# A nanobody against sarcolemmal membrane-associated protein

This site on sarcolemmal membrane-associated protein mixes two kinds of chemistry. Its strands expose aliphatic and aromatic side chains alongside a histidine and a lysine, while the adjoining loops carry both acidic and basic groups. A binder has to cover the nonpolar surface without stripping water from charges that it cannot pair.

Target sequence: MPSALAAFSCRPNSHPFQERHVYLDEPVKIGRSVARCRPAQNNATFDCKVLSRNHALVWFDHKTGKFYLQDTKSSNGTFINSQRLSRGSEESPPCEVLSGDFIQFGVDVTENTRKVTHGCVVSTIKLFLPDGMEARRRSE

Starting nanobody: EVQLVESGGGLVQPGRSLTLSCAASGFTFSGNLSGWYRQAPGKQRELVAAIFGLGTRYADSVKGRFTISRDNAKNSIYLQMNSLRPEDTALYYCAAYVFELDGTYWGQGTQVTVSS

The predicted pose of the binder on its target:
């Protein structure tokens, strides 16, 4: 059975990352890379210091036919179209995400020394249903 | 400007093989989501196989028998169909979602008929 697909494209103001093509056979963890789990085209692991290791979860719900994003107690937050899903270190409810939404993981951090600035991940997400067609956009 | 042209359909006996081809102009497959769809009479169109980056996905009914591939130099995708069955009879479409153009584009289709 074909799977739903989430494509994450890097926005200009984001910490740089290669485009991701993530199949949603099961819920997919979004988080910061560690030695044993590195960024790849087919995962939502990012080499970005402002993300928590277990930052968020994205999935397709076959019962409702909808896509959901949930912050999983991240320190620096998860945002859909600039709206934060939960307070820091608190899990959000599942939130519907639509194709073309802007997703942000973390926030930009500027060190007091000004020698190091840590950018957050900012993505346009495109969502495709199991039948291969693009899922509903917010203005449709 | 965007065109997808399928070829390779035909009438074949059960158990035989067939290769479909789809050539694109106006965009490149290598950066976009593409695949093969099919529609049998009286049925809804269904995804057969998809390719995006290095990833491929297949309908359960064709896993192990069909293989999708992409040739970036020829800007084409292919569907190798082995061990064909009568239930594979359908009009096969090439389709792509083109990120740069923010839209889905379809070919005209090529008929595959599997019959004794």
């Amino acid at each position: 059975m074909p799977s739903a697909l989430a494509a994450f494209s890097c926005r200009p103001n984001s910490h740089p990352f290669q485009e991701r093509h993530v199949y949603l056979d099961e819920p997919v963890k979004i988080g910061r890379s560690v030695a044993r789990c590195r960024p790849a085209q087919n995962n939502a692991t990012f080499d970005c210091k402002v993300l928590s290791r277990n930052h968020a979860l994205v999935w397709f719900d076959h019962k409702t036919g909808k896509f959901y994003l949930q912050d999983t107690k991240s320190s620096n937050g998860t945002f859909i179209n600039s709206q934060r899903l939960s307070r820091g270190s608190e899990e959000s409810p599942p939130c519907e995400v639509l194709s073309g939404d802007f997703i942000q993981f973390g926030v930009d951090v500027t060190e007091n020394t000004r020698k190091v600035t840590h950018g957050c991940v900012v993505s346009t997400i495109k969502l495709f249903l199991p039948d291969g067609m693009e899922a509903r956009r917010r203005s449709e | 400007e965007v065109q997808l042209v399928e070829s390779g359909g035909g009438l074949v006996q059960p158990g035989r093989s067939l290769t479909l081809s789809c050539a694109a102009s106006g965009f490149t497959f290598s950066g976009n989501l593409s695949g093969w769809y099919r529609q049998a009479p009286g049925k809804q169109r269904e995804l057969v196989a998809a390719i995006f980056g290095l990833g491929t996905r297949y309908a359960d009914s064709v896993k192990g028998r069909f293989t999708i591939s992409r040739d970036n130099a020829k800007n084409s995708i292919y569907l190798q169909m082995n061990s064909l069955r009568p239930e594979d009879t359908a009009l096969y479409y090439c389709a792509a979602y083109v990120f740069e153009l923010d839209g889905t584009y379809w070919g005209q289709g090529t008929q595959v008929t599997v019959s004794s």

Residues are numbered sequentially along each chain, not by an antibody scheme. All structures and outcomes here are computed, so experiments might show something different.

In the starting model, the binder's Leu33, Phe52, Tyr97 and Phe99 lie against the target's strands, while its Arg57 and Asp102 form salt bridges. Framework residues Tyr37, Leu47, Asp60 and Trp106 meet the target's N-terminus and its loop from Asp131 to Met133. Each trial modifies the baseline, meaning the best design so far, and is compared with it.

## The CDR3 aromatics and the CDR2 loop

Trial 1 combines L54S and Y97L, and predicted affinity decreases sharply. In the baseline, the backbone of binder Leu54 hydrogen-bonds to target Gln41, while binder Tyr97 hydrogen-bonds to the target's Lys126 and Arg137 and rests on Phe128. The variant cannot be placed reliably. Leucine lacks tyrosine's ring and hydroxyl, a plausible cost, but the effects of the two substitutions cannot be separated.

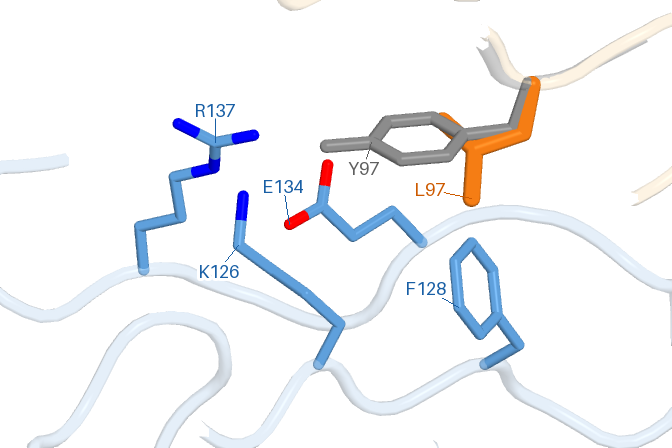
Y97L laid onto the earlier design's pose, with the old side chain gray, the new one orange, and target Lys126, Phe128, Glu134 and Arg137 blue. These views use one predicted model apiece and draw its polar contacts as dashes; only those that persist from model to model count as bonds in the text.

Trial 2, F99D, comes out far behind in the prediction. Binder Phe99 lies against target Ala7 and Lys126, and with aspartate there is no dependable model of the complex. Although an acid could pair with the lysine, this spot probably needs nonpolar cover more than a charge.

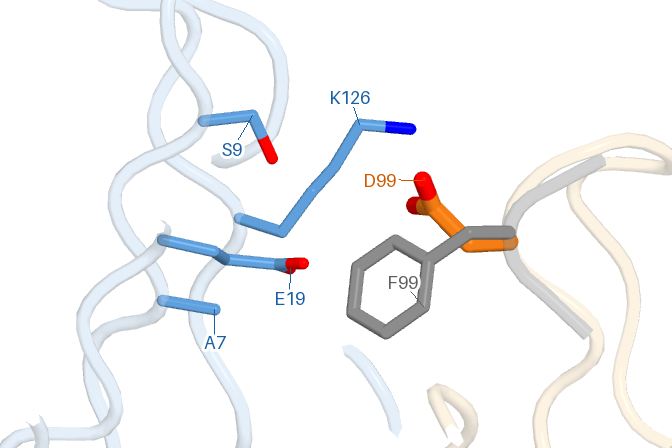
F99D laid onto the earlier design's pose, with target Ala7, Ser9, Glu19 and Lys126.

Trial 3 pairs L54D with G55D and gives a far better predicted binder, which becomes the baseline. Binder position 54 loses its backbone hydrogen bond to target Gln41 and keeps no lasting contact. At position 55, where glycine only grazes target Tyr23, aspartate packs against it. That packing may explain the gain, though replacing a leucine with a well-solvated acid could also contribute.

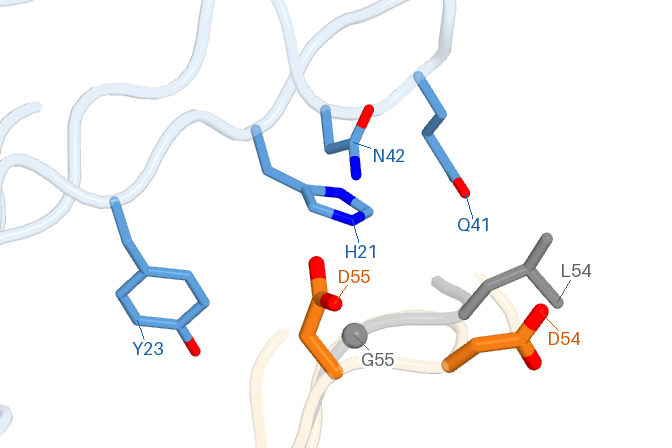
G55D and L54D beside target His21, Tyr23, Gln41 and Asn42.

## Around target Lys126 and Phe128

In trial 4, D102W is predicted to be very harmful. Binder Asp102 forms salt bridges with target Lys126 and Arg137, whereas the tryptophan variant has no trustworthy placement. A large, mostly nonpolar ring seems a poor partner for these two cations.

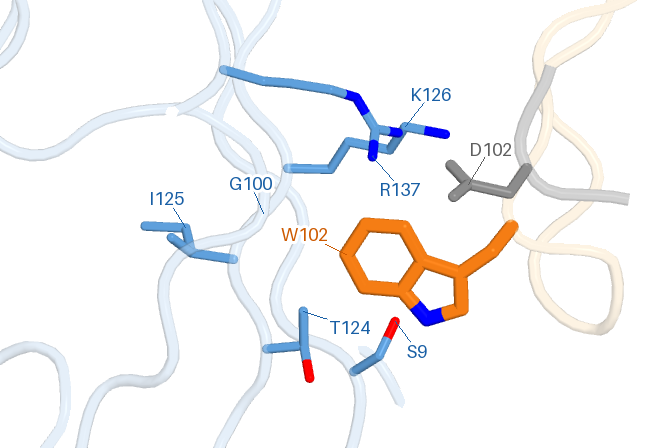
D102W with target Ser9, Gly100, Thr124, Ile125, Lys126 and Arg137.

Trial 5 makes D55R and F99Y together and ranks far worse. The baseline packs Asp55 on target Tyr23 and Phe99 on target Ala7 and Lys126, but the variant's contacts are uncertain. Either the longer, oppositely charged side chain at 55 or the added hydroxyl at 99 could be responsible.

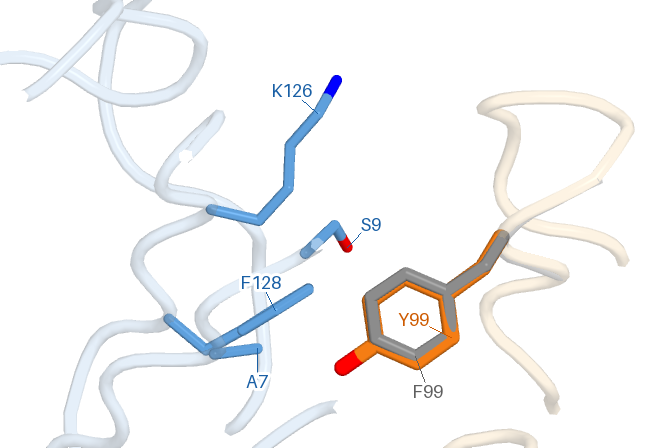
F99Y laid onto the earlier design's pose, with target Ala7, Ser9, Lys126 and Phe128.

With L33W in trial 6, predicted affinity decreases greatly. Leu33, in the binder's CDR1, fits against target Leu5 and Phe128, and no convincing complex emerges with tryptophan. Both side chains are hydrophobic, so excess bulk is the likely problem.

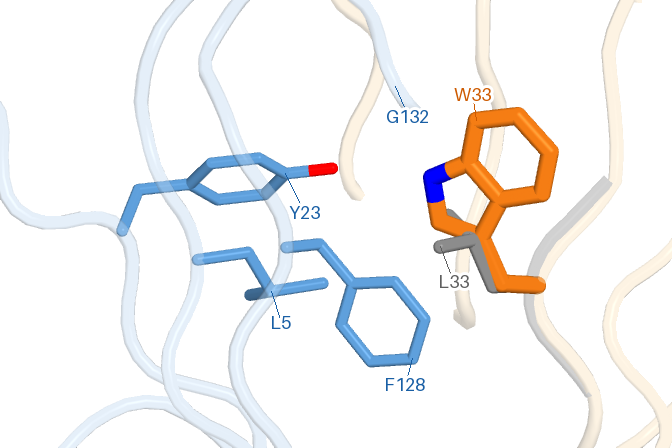
L33W laid onto the earlier design's pose, with target Leu5, Tyr23, Phe128 and Gly132.

Trial 7, D55N with Y97V, is a much poorer predicted binder. Asparagine removes the charge beside target Tyr23, and valine cannot reproduce binder Tyr97's hydrogen bond to target Lys126 or offer a ring to Phe128. The variant's position is unresolved. Both replacements of Tyr97 so far accompany large losses, which suggests that it matters, but neither is tested alone.

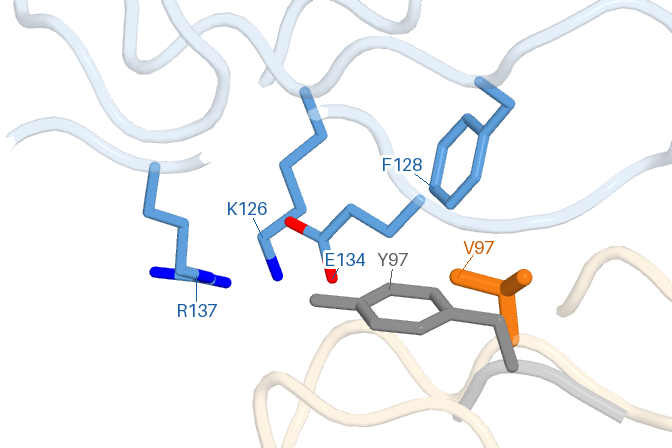
Y97V with target Lys126, Phe128, Glu134 and Arg137.

## Target Tyr23, Asp25 and the nonpolar strand surface

Trial 8 introduces R57S, which ranks far worse. Binder Arg57 forms a salt bridge with target Asp25, hydrogen-bonds to Ser3 and lies along Tyr23. Serine touches only target Pro2. Elsewhere, binder Tyr37 moves its hydrogen bond from the backbone of target Gly132 to that of Asp131 and gains contact with Met133, while binder Phe99 leaves target Lys126. The loss of arginine's reach and charge is the simplest explanation.

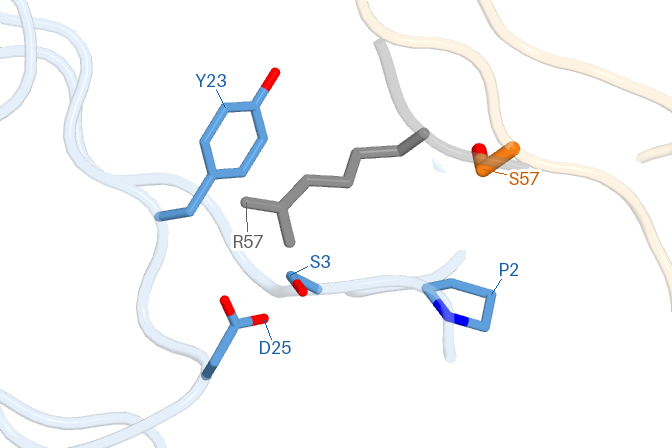
R57S with target Pro2, Ser3, Tyr23 and Asp25.

F52P and D102I, combined in trial 9, come out far behind in the prediction. In the baseline, binder Phe52 covers target Leu5 and His21, and binder Asp102 pairs with target Lys126 and Arg137. The variant yields no reliable contacts. Proline may distort CDR2 and isoleucine offers the cations no polar side chain, so either could be at fault.

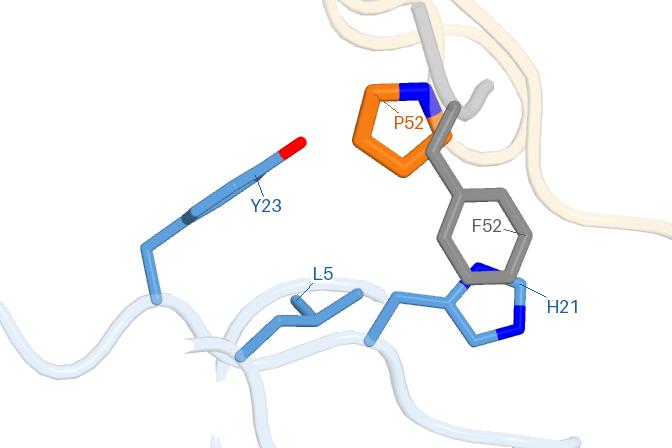
F52P with target Leu5, His21 and Tyr23.

Trial 10 tests L33Y, and it is predicted to be strongly harmful. Leucine's packing on target Leu5 and Phe128 gives way to an ill-defined complex. Together with the tryptophan result, this suggests too little room for a large aromatic ring at binder position 33.

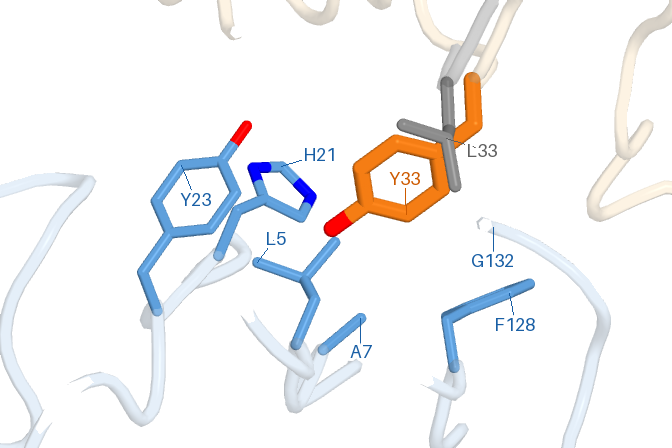
L33Y with target Leu5, Ala7, His21, Tyr23, Phe128 and Gly132.

D55M, in trial 11, makes a far poorer predicted binder. Methionine might seem a natural partner for target Tyr23, which binder Asp55 touches, yet the variant finds no clear binding arrangement. This single substitution shows that position 55 matters in the model, perhaps because a short, acidic side chain suits it better than a long, nonpolar one.

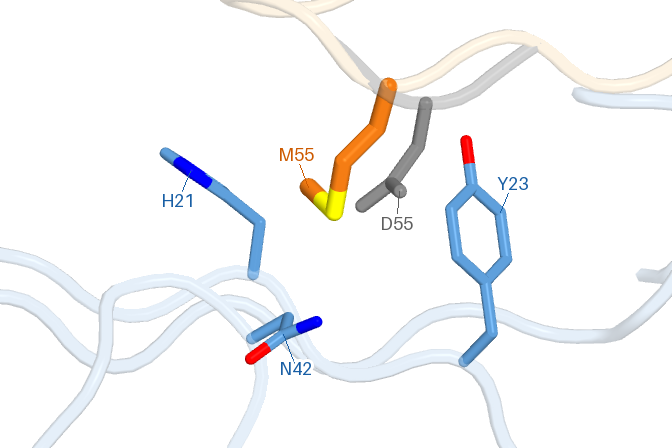
D55M with target His21, Tyr23 and Asn42.

Trial 12 makes F99W, and predicted affinity decreases steeply. Tryptophan keeps the contacts with target Ala7 and Lys126, reaches Ser9 and Thr124, and hydrogen-bonds to Glu19. However, the nanobody shifts. Its Leu33 leaves target Leu5 and Phe128 for His21, and its Tyr37 trades the hydrogen bond to the backbone of target Gly132 for packing on Asp131 and Gly132. The larger ring appears to win local contacts at the expense of the fit elsewhere.

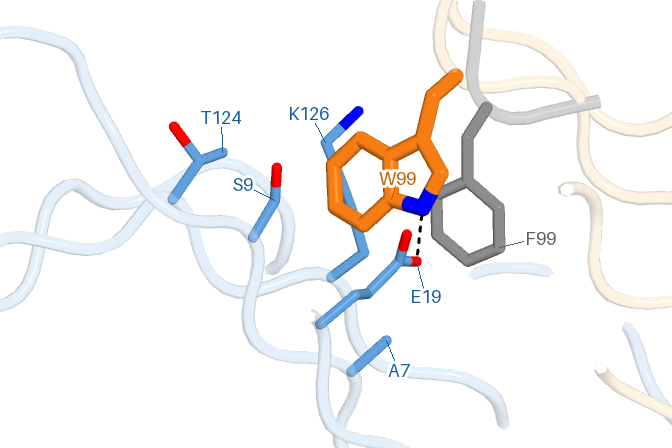
F99W with target Ala7, Ser9, Glu19, Thr124 and Lys126.

## CDR3 beside target Glu134 and Arg137

Trial 13, D102S, is predicted to be helpful and is carried into the baseline. Binder Asp102 has salt bridges to target Lys126 and Arg137, but also sits near the like charge of target Glu134. Serine hydrogen-bonds to Lys126 and, through its backbone, to Arg137, while binder Tyr97 gains a hydrogen bond and packing with Glu134. A small, neutral, polar residue probably relieves repulsion while still engaging both cations, as the tryptophan and isoleucine side chains are ill suited to do.

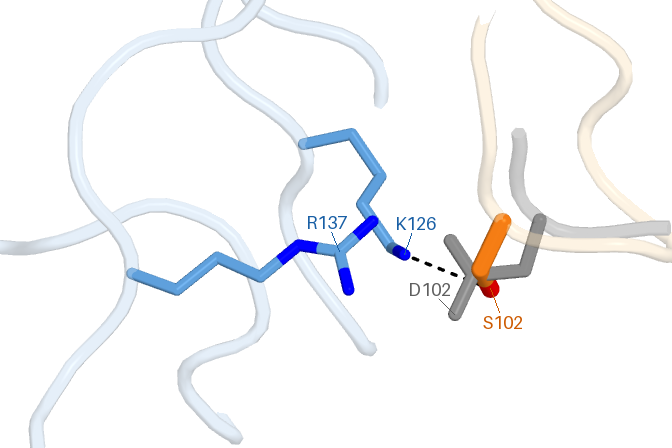
D102S with target Lys126 and Arg137.

In trial 14, G103Q ranks worse. Binder Gly103 only brushes target Arg137, and glutamine makes no persistent contact. The contacts do not explain the loss, although the loop may depend on glycine's backbone freedom.

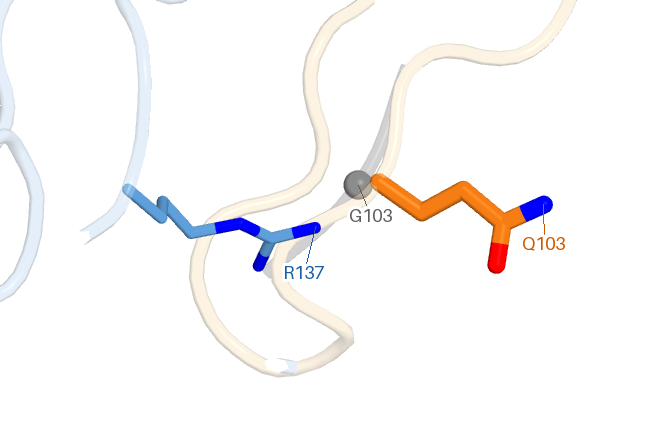
G103Q with target Arg137.

## CDR2 along target His21 to Asp25

R57M, in trial 15, comes out far behind in the prediction. Methionine preserves the packing on target Tyr23 but loses arginine's salt bridge to Asp25 and hydrogen bond to Ser3. As with serine, the result points to the charged tip of binder Arg57, since packing alone appears insufficient.

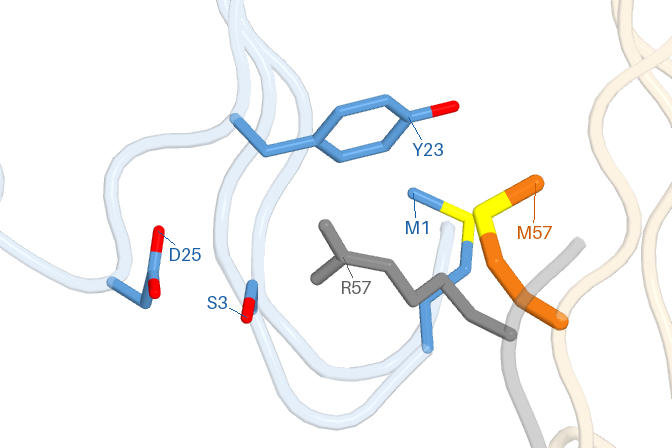
R57M with target Met1, Ser3, Tyr23 and Asp25.

Trial 16 makes F52T, and predicted affinity increases, so this variant becomes the baseline. Phenylalanine rests on target Leu5 and His21. Threonine gives up Leu5, but hydrogen-bonds to His21 and packs against both His21 and Tyr23. The binder's Leu33 and Phe99 also gain contact with His21. The smaller side chain seems to give the histidine a polar partner and let its neighbors close in, without the backbone restriction of proline.

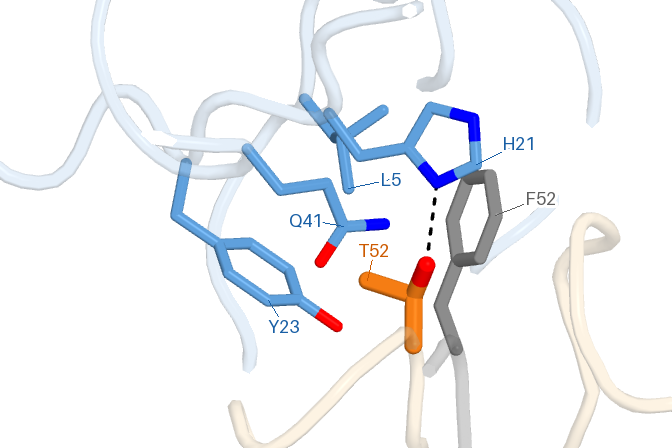
F52T with target Leu5, His21, Tyr23 and Gln41.

Trial 17 joins R57V to Y58F and is a much poorer predicted binder. In the baseline, binder Arg57 holds target Tyr23 and Asp25, while binder Tyr58 hardly reaches target Met1 and Pro2. The variant cannot be positioned with confidence. The earlier arginine replacements make R57V the likelier cause, but a cost from Y58F is not excluded.

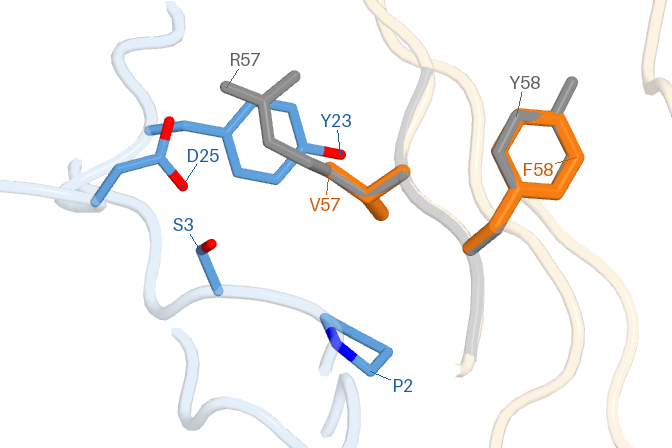
R57V and Y58F laid onto the earlier design's pose, with target Pro2, Ser3, Tyr23 and Asp25.

## The whole interface

The best design is that of trial 16, carrying F52T, L54D, G55D and D102S. It ranks far better than the start, and its interface is predicted with confidence.

Its sequence: EVQLVESGGGLVQPGRSLTLSCAASGFTFSGNLSGWYRQAPGKQRELVAAITGDDTRYADSVKGRFTISRDNAKNSIYLQMNSLRPEDTALYYCAAYVFELSGTYWGQGTQVTVSS

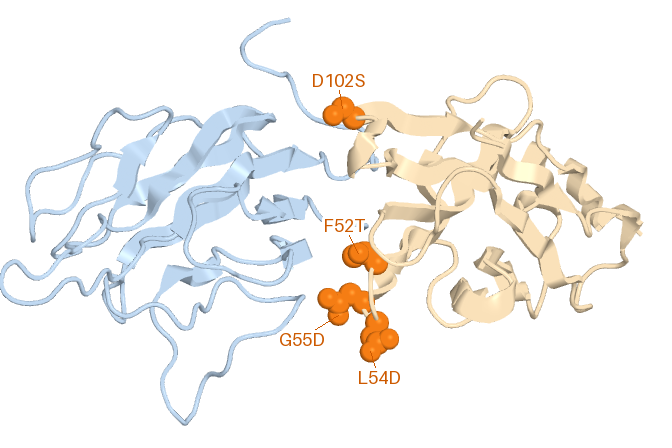
The whole final complex, with the target pale blue, the binder pale orange, and side chains that differ from the start as orange spheres.

The predictions favor a closely sized hydrophobic center, with binder Leu33 on target Leu5, His21 and Phe128, and binder Phe99 on target Ala7, His21, Lys126 and Phe128. Beside them, binder Tyr97 offers a ring to target Phe128 and hydrogen bonds to Lys126, Glu134 and Arg137, although the case for it rests on paired substitutions. The framework contacts from Tyr37, Leu47, Asp60 and Trp106 remain untested.

Around that center, the models prefer polar binder residues: threonine at 52 for target His21, aspartate at 55 against target Tyr23, arginine at 57 to reach target Asp25, and serine at 102 for target Lys126 and Arg137. Glycine is preferred to glutamine at 103, while the separate value of binder Asp54 is unknown. The predictions argue against larger rings at 33 or 99, an acid at 99, bulky nonpolar side chains at 55 or 102, and removing the positive charge at 57.